A glutamate set among the leucines and phenylalanine of a helix is the most distinctive residue of this site: a negative charge on a largely oily surface. It belongs to the target, a bacterial RelE/ParE family toxin from a type II toxin-antitoxin system.

Target sequence: MRTFVVINENIQTQLDKDIKSALFDEEVRLLIAFWKTEIEEIGFDDYLISDLAQSLDDHRLSKDRQGERSITLNPKGGRLIYKYFKGKVTVKVIKISPDHNYS

The binder is a 112-residue nanobody that starts as: EVQLVESGGGLVQAGGSLRLSCVASGINIRQFWNAWYRQPPGNERDWVATIFELFNFPADSVKGRFTVSRDNAKNTLYLQMNSLEPEDTATYYCWDLKRKIWGQGTLVTVSS

This is the structural model for those sequences.
Amino acid sequence: MRTFVVINENIQTQLDKDIKSALFDEEVRLLIAFWKTEIEEIGFDDYLISDLAQSLDDHRLSKDRQGERSITLNPKGGRLIYKYFKGKVTVKVIKISPDHNYS
Amino acid sequence: EVQLVESGGGLVQAGGSLRLSCVASGINIRQFWNAWYRQPPGNERDWVATIFELFNFPADSVKGRFTVSRDNAKNTLYLQMNSLEPEDTATYYCWDLKRKIWGQGTLVTVSS
Repeated sequence: MRTFVVINENIQTQLDKDIKSALFDEEVRLLIAFWKTEIEEIGFDDYLISDLAQSLDDHRLSKDRQGERSITLNPKGGRLIYKYFKGKVTVKVIKISPDHNYS
Repeated sequence: EVQLVESGGGLVQAGGSLRLSCVASGINIRQFWNAWYRQPPGNERDWVATIFELFNFPADSVKGRFTVSRDNAKNTLYLQMNSLEPEDTATYYCWDLKRKIWGQGTLVTVSS
């Protein structure tokens, strides 16, 4: 079953601004593109047990973000937060943050 | 104990080449997201190049000059640096994304 990864325009725009402001290096753009492509190619269930997911420290979040997951983007604490909607077979990117503070 | 140890740095003239090594112990770097970063004197660490599986993603500033490779049998990450320029002078670090660990660094000095 094919999984879709959705990154809405407002999230893309903020990422572009953060890269322009040097809060992220360009590597983050390549990582996110590769991550999205791999999930869409192999499906979310296979992605979760993959070497890629393990490398990115993909894990569930708790408390205020229960139901969401996080991957590591860089050594500066950058993170991508997403949610998987099983009924729609869709990964939706919620936030791309240049540091741990998710605010 | 998990460690990353860089080596191969030194003094080289502009236009020259060096190959850096990053030996991992206590972890298997096979098929993980591994990167080289560099810290020029008095500056922050900047991304240089990343490898995952067979894919090589260089920063624009080193594209065509630097190549990352990996020897899984030796658990070693390499950075081949060609056509070196004085602005490549920095301490070079390897980084393992999964474990969020750095190596100790190896100094590269490029003289004009």

Nothing here is measured; structures and outcomes alike are computed predictions. Numbering runs sequentially along each chain, with no antibody scheme. Every change is made in the binder, on the running best, and is carried forward only if the variant improves on it.

Round 1. In the binder, F55 of CDR2 rests on target F34, and L97 of CDR3 on target T72. What is the binding consequence of F55Y+L97V?

Prediction: Reduced binding. No reliable pose emerges. A shorter side chain at 97 or an added hydroxyl at 55 may disturb packing, but their effects cannot be separated.

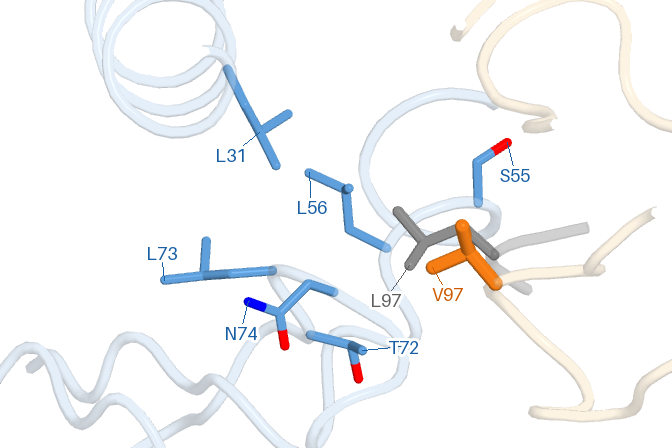
L97V is shown with target L31, L56 and T72, with the old side chain gray, the new one orange and target residues blue. Dashes in these pictures mark polar contacts in a single prediction; some don't hold up in repeat predictions, and the text doesn't count them.

Round 2. Binder T50 in CDR2 hydrogen-bonds to target E27, while binder L97 lies against target T72. Does T50Q+L97D represent an improvement?

Prediction: No, a regression. The binder's placement is uncertain. Aspartate plausibly suffers among the target's leucines, and glutamine may be too long to reproduce threonine's bond.

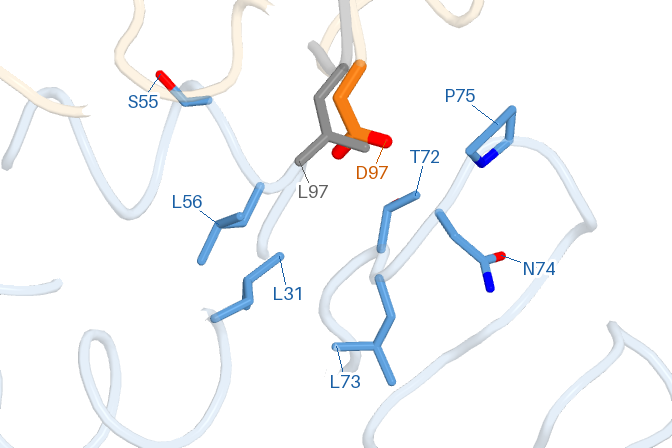
L97D is laid onto the earlier design's pose beside target L31, L56, T72 and L73.

Round 3. Binder W33 in CDR1 and T50 both hydrogen-bond to target E27. The tryptophan also touches target L31, and binder F57 in CDR2 meets target L30. Is W33Y+T50H+F57L expected to enhance or reduce affinity?

Prediction: Expected to reduce it. There is no dependable complex to inspect. Replacing both partners of the glutamate could leave its charge poorly satisfied, though the lost ring at 57 may also matter.

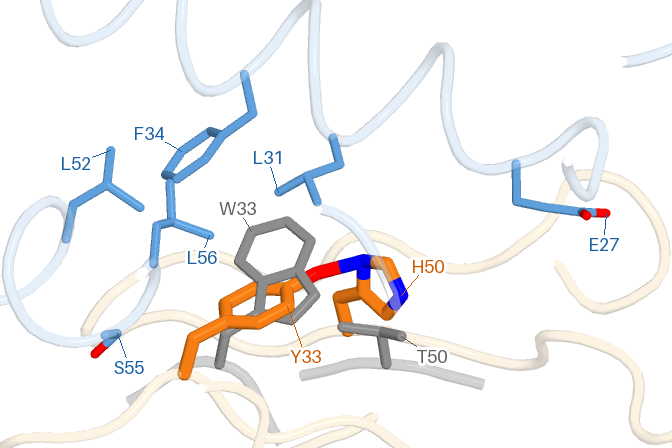
W33Y and T50H appear with target E27, L31 and F34.

Round 4. Binder K100 in CDR3 lies against target D57 and T72, forming a salt bridge with the aspartate while sitting near the like-charged target R79. In which direction, if any, does K100N move binding?

Prediction: Downward; binding deteriorates, and the pose is unresolved. Short, neutral asparagine cannot form the salt bridge, which presumably costs more than any relief from repulsion repays.

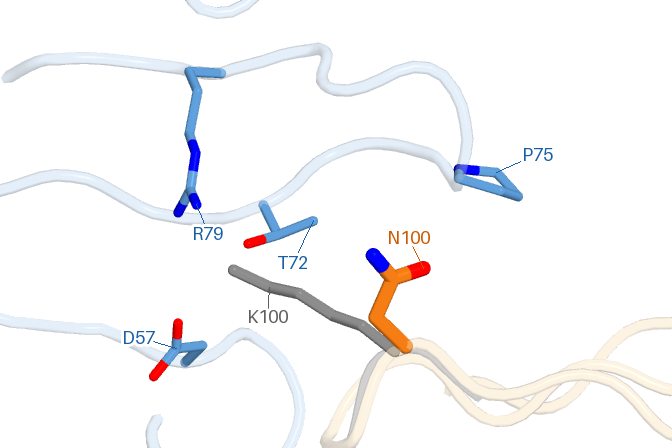
K100N is shown among target D57, T72, P75 and R79.

Round 5. Binder Q31 in CDR1 only grazes target D51 and S55, and binder L97 contacts target T72. Is binding impaired by Q31G+L97F?

Prediction: Not at all; it is enhanced, and this variant becomes the running best. Binder G31 stays marginal, but F97 reaches target L31, T72, L73 and N74. Binder W33 gains target F34 and L56, while binder T50 loses its bond to target E27. The ring probably fills space that leucine leaves open, although glycine may contribute.

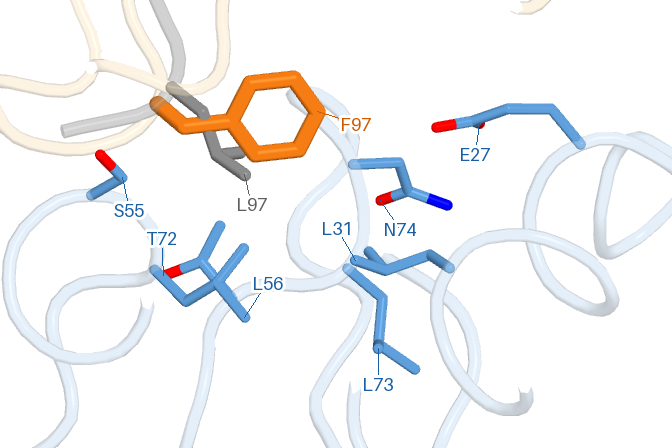
L97F is shown with target L31, T72, L73 and N74.

Round 6. Binder G31 skims target D51 and S55, and binder W95 in CDR3 sits against target P75. Would G31R+W95Y be preferred over the running best?

Prediction: No, the running best binds far better. With no trustworthy pose, the cause is open: arginine may crowd CDR1, or tyrosine may cover the target proline less fully than tryptophan.

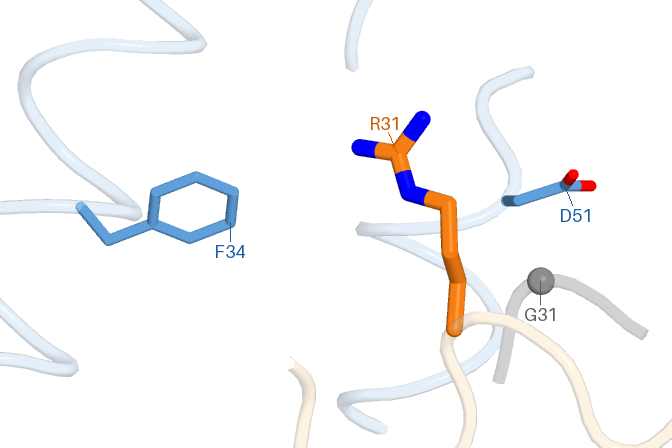
G31R appears with target F34 and D51.

Round 7. Binder G31 has only glancing contact with target D51 and S55. What is the binding consequence of G31F alone?

Prediction: Greatly reduced binding, with no settled pose. The position accommodates glutamine in the starting design, but it may lack room for a bulky ring, or the loop may benefit from glycine's backbone freedom.

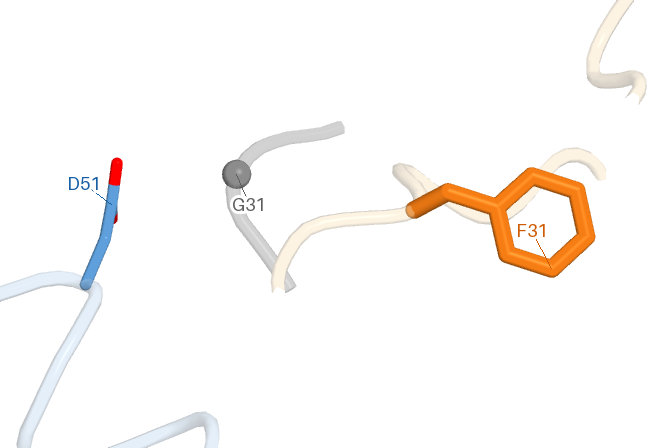
G31F is overlaid on the earlier design's pose near target D51.

Round 8. Binder F52 in CDR2 nestles against target F34, D51 and L52. Binder P58 in CDR2 and R99 in CDR3 make no lasting contact. Does F52H+P58Y+R99K improve binding?

Prediction: No, a large regression. The complex cannot be placed reliably. Polar histidine may suit the oily patch poorly, and removing proline may loosen CDR2.

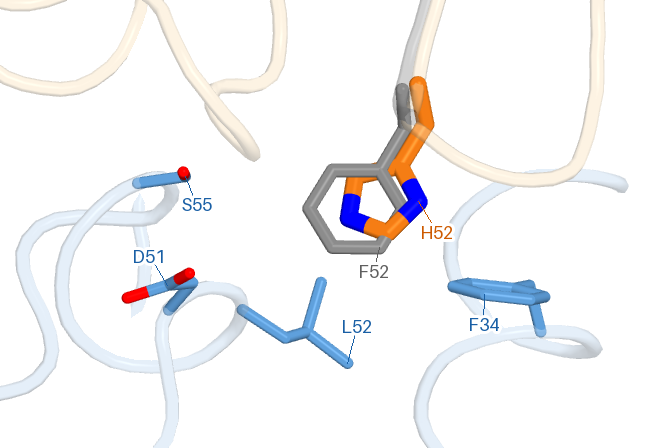
F52H is shown with target F34, D51, L52 and S55.

Round 9. Binder F55 leans on target F34, and binder F97 on target L31, T72, L73 and N74. Is F55M+F97H expected to enhance or reduce affinity?

Prediction: Expected to reduce it sharply. No convincing arrangement is found. One phenyl ring becomes a flexible chain and the other a smaller, polar ring, so hydrophobic packing may suffer at either place.

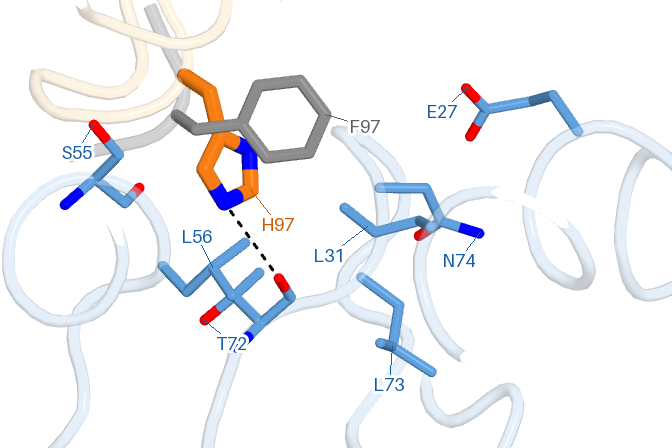
F97H appears with target E27, L31, T72 and L73.

Round 10. Binder E53 in CDR2 lies near the similarly negative target D51, and binder F55 touches target F34. In which direction, if any, does E53G+F55W move binding?

Prediction: Steeply downward, leaving the pose uncertain. Any benefit of removing the repulsion seems outweighed, perhaps by a floppier loop or by tryptophan's bulk.

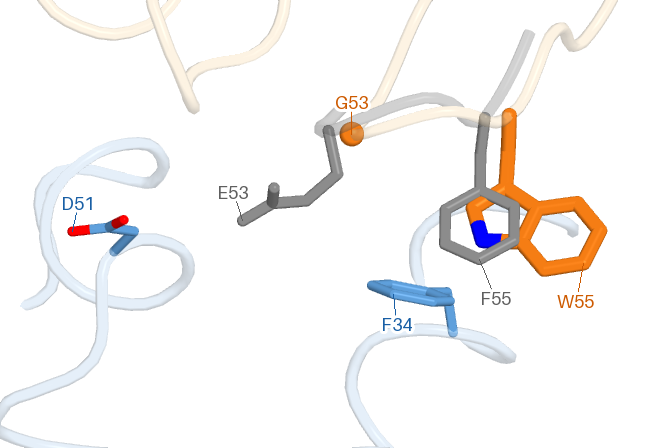
F55W and E53G are shown with target F34 and D51.

Round 11. Binder F97 contacts target L31, T72, L73 and N74, while binder R99 has no regular partner. Is binding impaired by F97Y+R99K?

Prediction: No, it is enhanced, and both changes are kept. Binder Y97 hydrogen-bonds to target E27 and fits against target L31, L56, T72 and L73, while binder K99 stays uninvolved. Binder T50 regains its bond to the glutamate, binder W95 meets target N74, and binder K100 loses its packing against target D57. Tyrosine is the likelier contributor, since it keeps the ring while offering the carboxylate a donor.

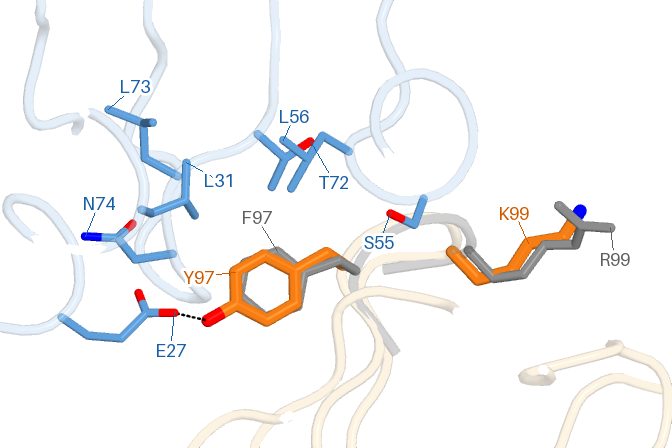
F97Y and R99K appear with target E27, L31, L56 and T72.

Round 12. Binder F32 in CDR1 covers target D51, Q54 and S55, and binder F52 abuts target F34 and L52. Would F32R+F52Y be preferred over the running best?

Prediction: No, the running best binds much better. The variant yields no credible pose, so contacts cannot show which change is responsible.

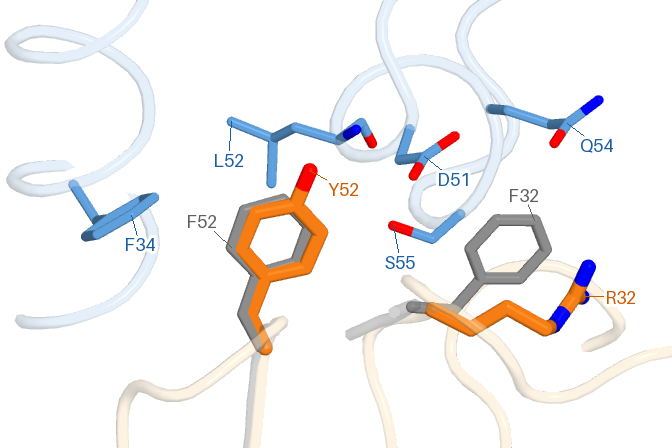
F52Y and F32R are laid onto the earlier design's pose with target F34, D51, L52 and Q54.

Round 13. Binder F32 lies across target D51, Q54 and S55. Does F32R by itself represent an improvement?

Prediction: No, a large regression. The binder adopts a different pose, in which R32 holds no consistent contact. In this background, the phenyl ring apparently helps seat CDR1 against the target helix.

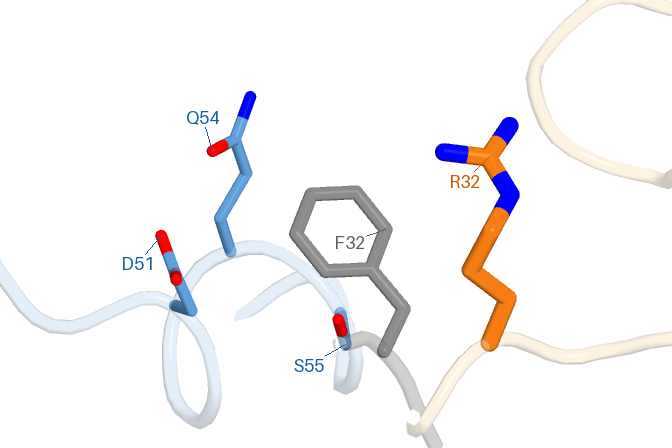
F32R is shown with target D51, Q54 and S55.

Round 14. Binder F32 touches target D51, Q54 and S55, binder F52 touches target F34 and L52, and binder L54 in CDR2 has no stable contact. Is F32R+F52Y+L54D expected to enhance or reduce affinity?

Prediction: Expected to enhance it, and all three changes carry forward. Binder R32 hydrogen-bonds to target Q54, against which binder K98 no longer rests. Binder Y52 presses on target F34, D51 and L52 and hydrogen-bonds to that leucine's backbone.

Only L54D separates this variant from round 12, so it accounts for the reversal, yet binder D54 has no lasting target contact to explain it. It might steady the loop or offset the arginine's charge.

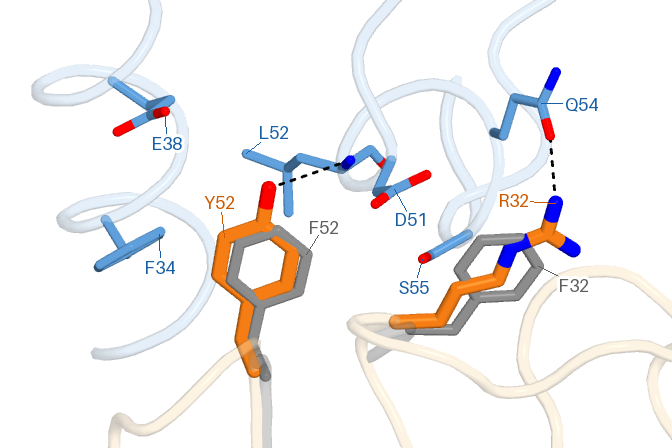
F52Y and F32R appear with target F34, D51, L52 and Q54.

Round 15. Binder W33 hydrogen-bonds to target E27, lies among target L31, F34, L52 and L56, and bonds through its backbone to target S55. In which direction, if any, does W33R move binding?

Prediction: Downward, by a wide margin. Binder R33 forms a salt bridge with target E27 and touches target L31 and S55. Binder Y37, W47 and D60 gain contacts at target E26 or E27, but binder Y97 loses target L31 and L56, and binder W95 loses target N74. Charge pairing apparently cannot replace the broad hydrophobic face of tryptophan.

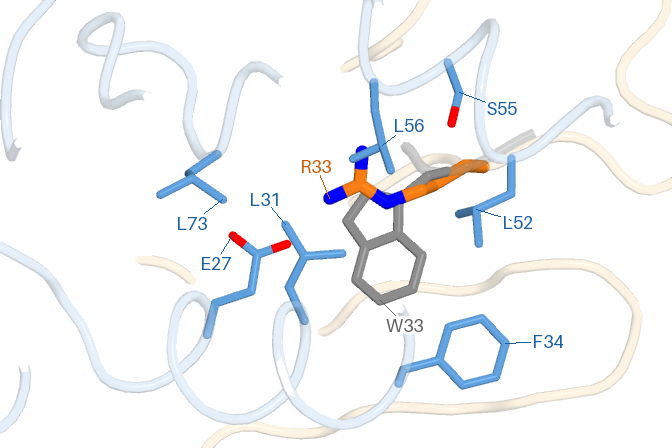
W33R is shown with target E27, L31, F34 and L56.

Round 16. Binder Y52 contacts target F34, D51 and L52, bonding to the leucine's backbone, and binder F55 also meets target F34. Is binding impaired by Y52K+F55G?

Prediction: Yes, severely, and no clear pose remains. Removing two rings from around target F34 probably strips away much of the packing there.

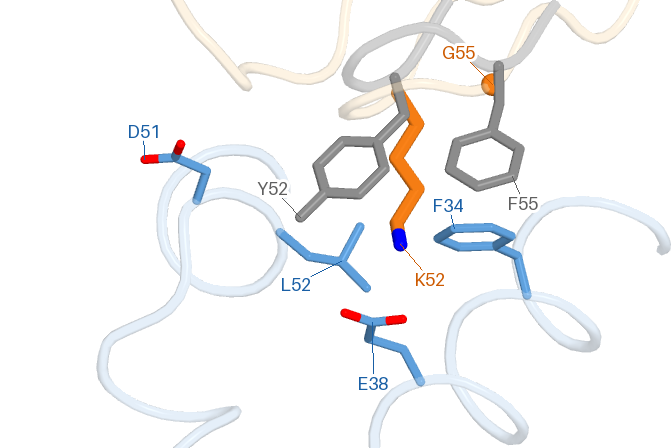
Y52K and F55G are overlaid on the earlier design's pose with target F34, E38, D51 and L52.

Round 17. Binder F57 now rests on target F34. Binder Y97 bonds to target E27 and touches target L31, L56, T72 and L73. Would F57T+Y97R be preferred over the running best?

Prediction: No, the running best binds better. Binder T57 touches target L30. Binder R97 forms a salt bridge with target E27, lies along target L56 and T72, and bonds to the backbone of target L73. Binder Y37 and W95 gain contacts, but binder W33 loses target L52 and L56, and binder Y52 loses target D51. The new polar links seem not to repay the lost aromatic packing, though neither change is tested alone.

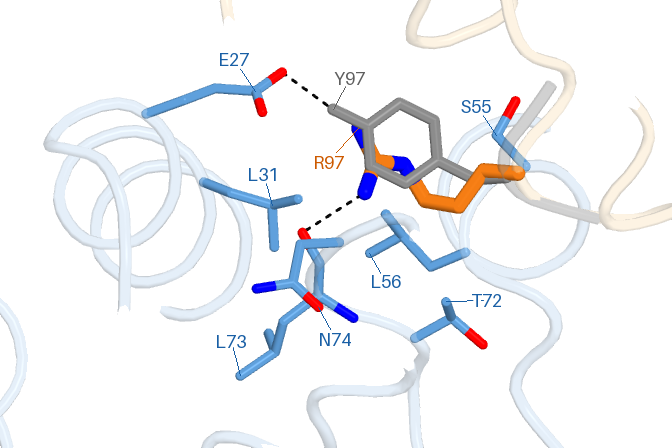
Y97R appears with target E27, L56, T72 and L73.

Round 18. Binder N34 in CDR1, next to W33, makes no persistent contact with the target. What is the binding consequence of N34V?

Prediction: Enhanced binding, and the change is kept. Valine has no regular target partner either. Binder T50 now also presses against target E27 and binder F57 reaches target L30, while binder Y52 loses target D51. The effect looks indirect, perhaps because branched valine steadies the backbone supporting its neighbours.

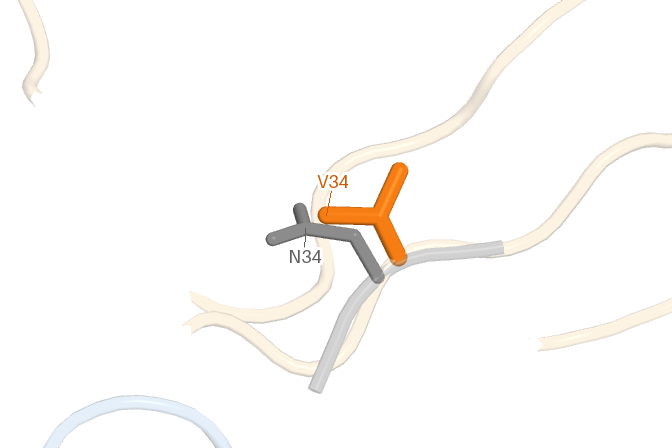
N34V is shown with no target residue close enough to draw.

The overall best design combines Q31G+F32R+N34V+F52Y+L54D+L97Y+R99K and is predicted to bind far better than the start, with a confidently modelled interface.

Final sequence: EVQLVESGGGLVQAGGSLRLSCVASGINIRGRWVAWYRQPPGNERDWVATIYEDFNFPADSVKGRFTVSRDNAKNTLYLQMNSLEPEDTATYYCWDYKKKIWGQGTLVTVSS

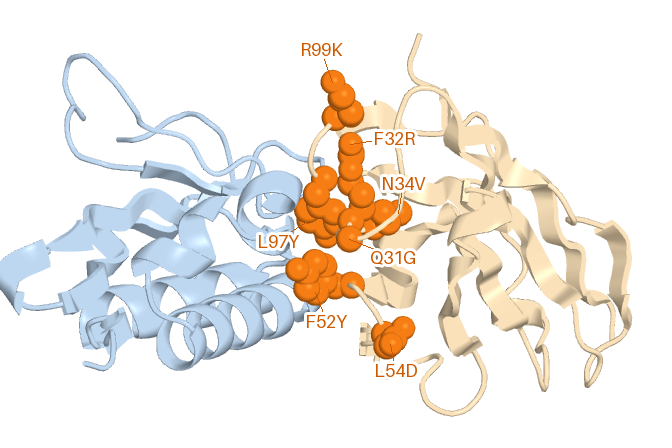
The whole final complex shows the target in pale blue and the binder in pale orange, with side chains that differ from the start as orange spheres.

The predictions favor a binder that meets target E27 with neutral hydrogen-bond donors while covering the surrounding leucines with rings. Binder W33 and Y97 do both, and T50 adds a compact donor. Binder Y52, F55 and F57 supply aromatic packing around target F34, as binder Y37, W95 and W102 do around target P75. Binder W47 lies along target D25 to E27, binder K98 pairs backbones with target S55, and binder position 100 favors a positive side chain that reaches target D57.

Away from the main contacts, the predictions favor glycine at binder position 31, valine at 34, and aspartate at 54 when R32 and Y52 are present. They argue against trading the binder's W33 for a salt bridge, putting a bulky ring at 31, replacing K100 with a short neutral residue, or introducing R32 without D54. Less certainly, because those changes come in combinations, they also disfavor small or charged residues at 97, larger donors at 50, and loss of the binder's hydrophobic rings around target F34.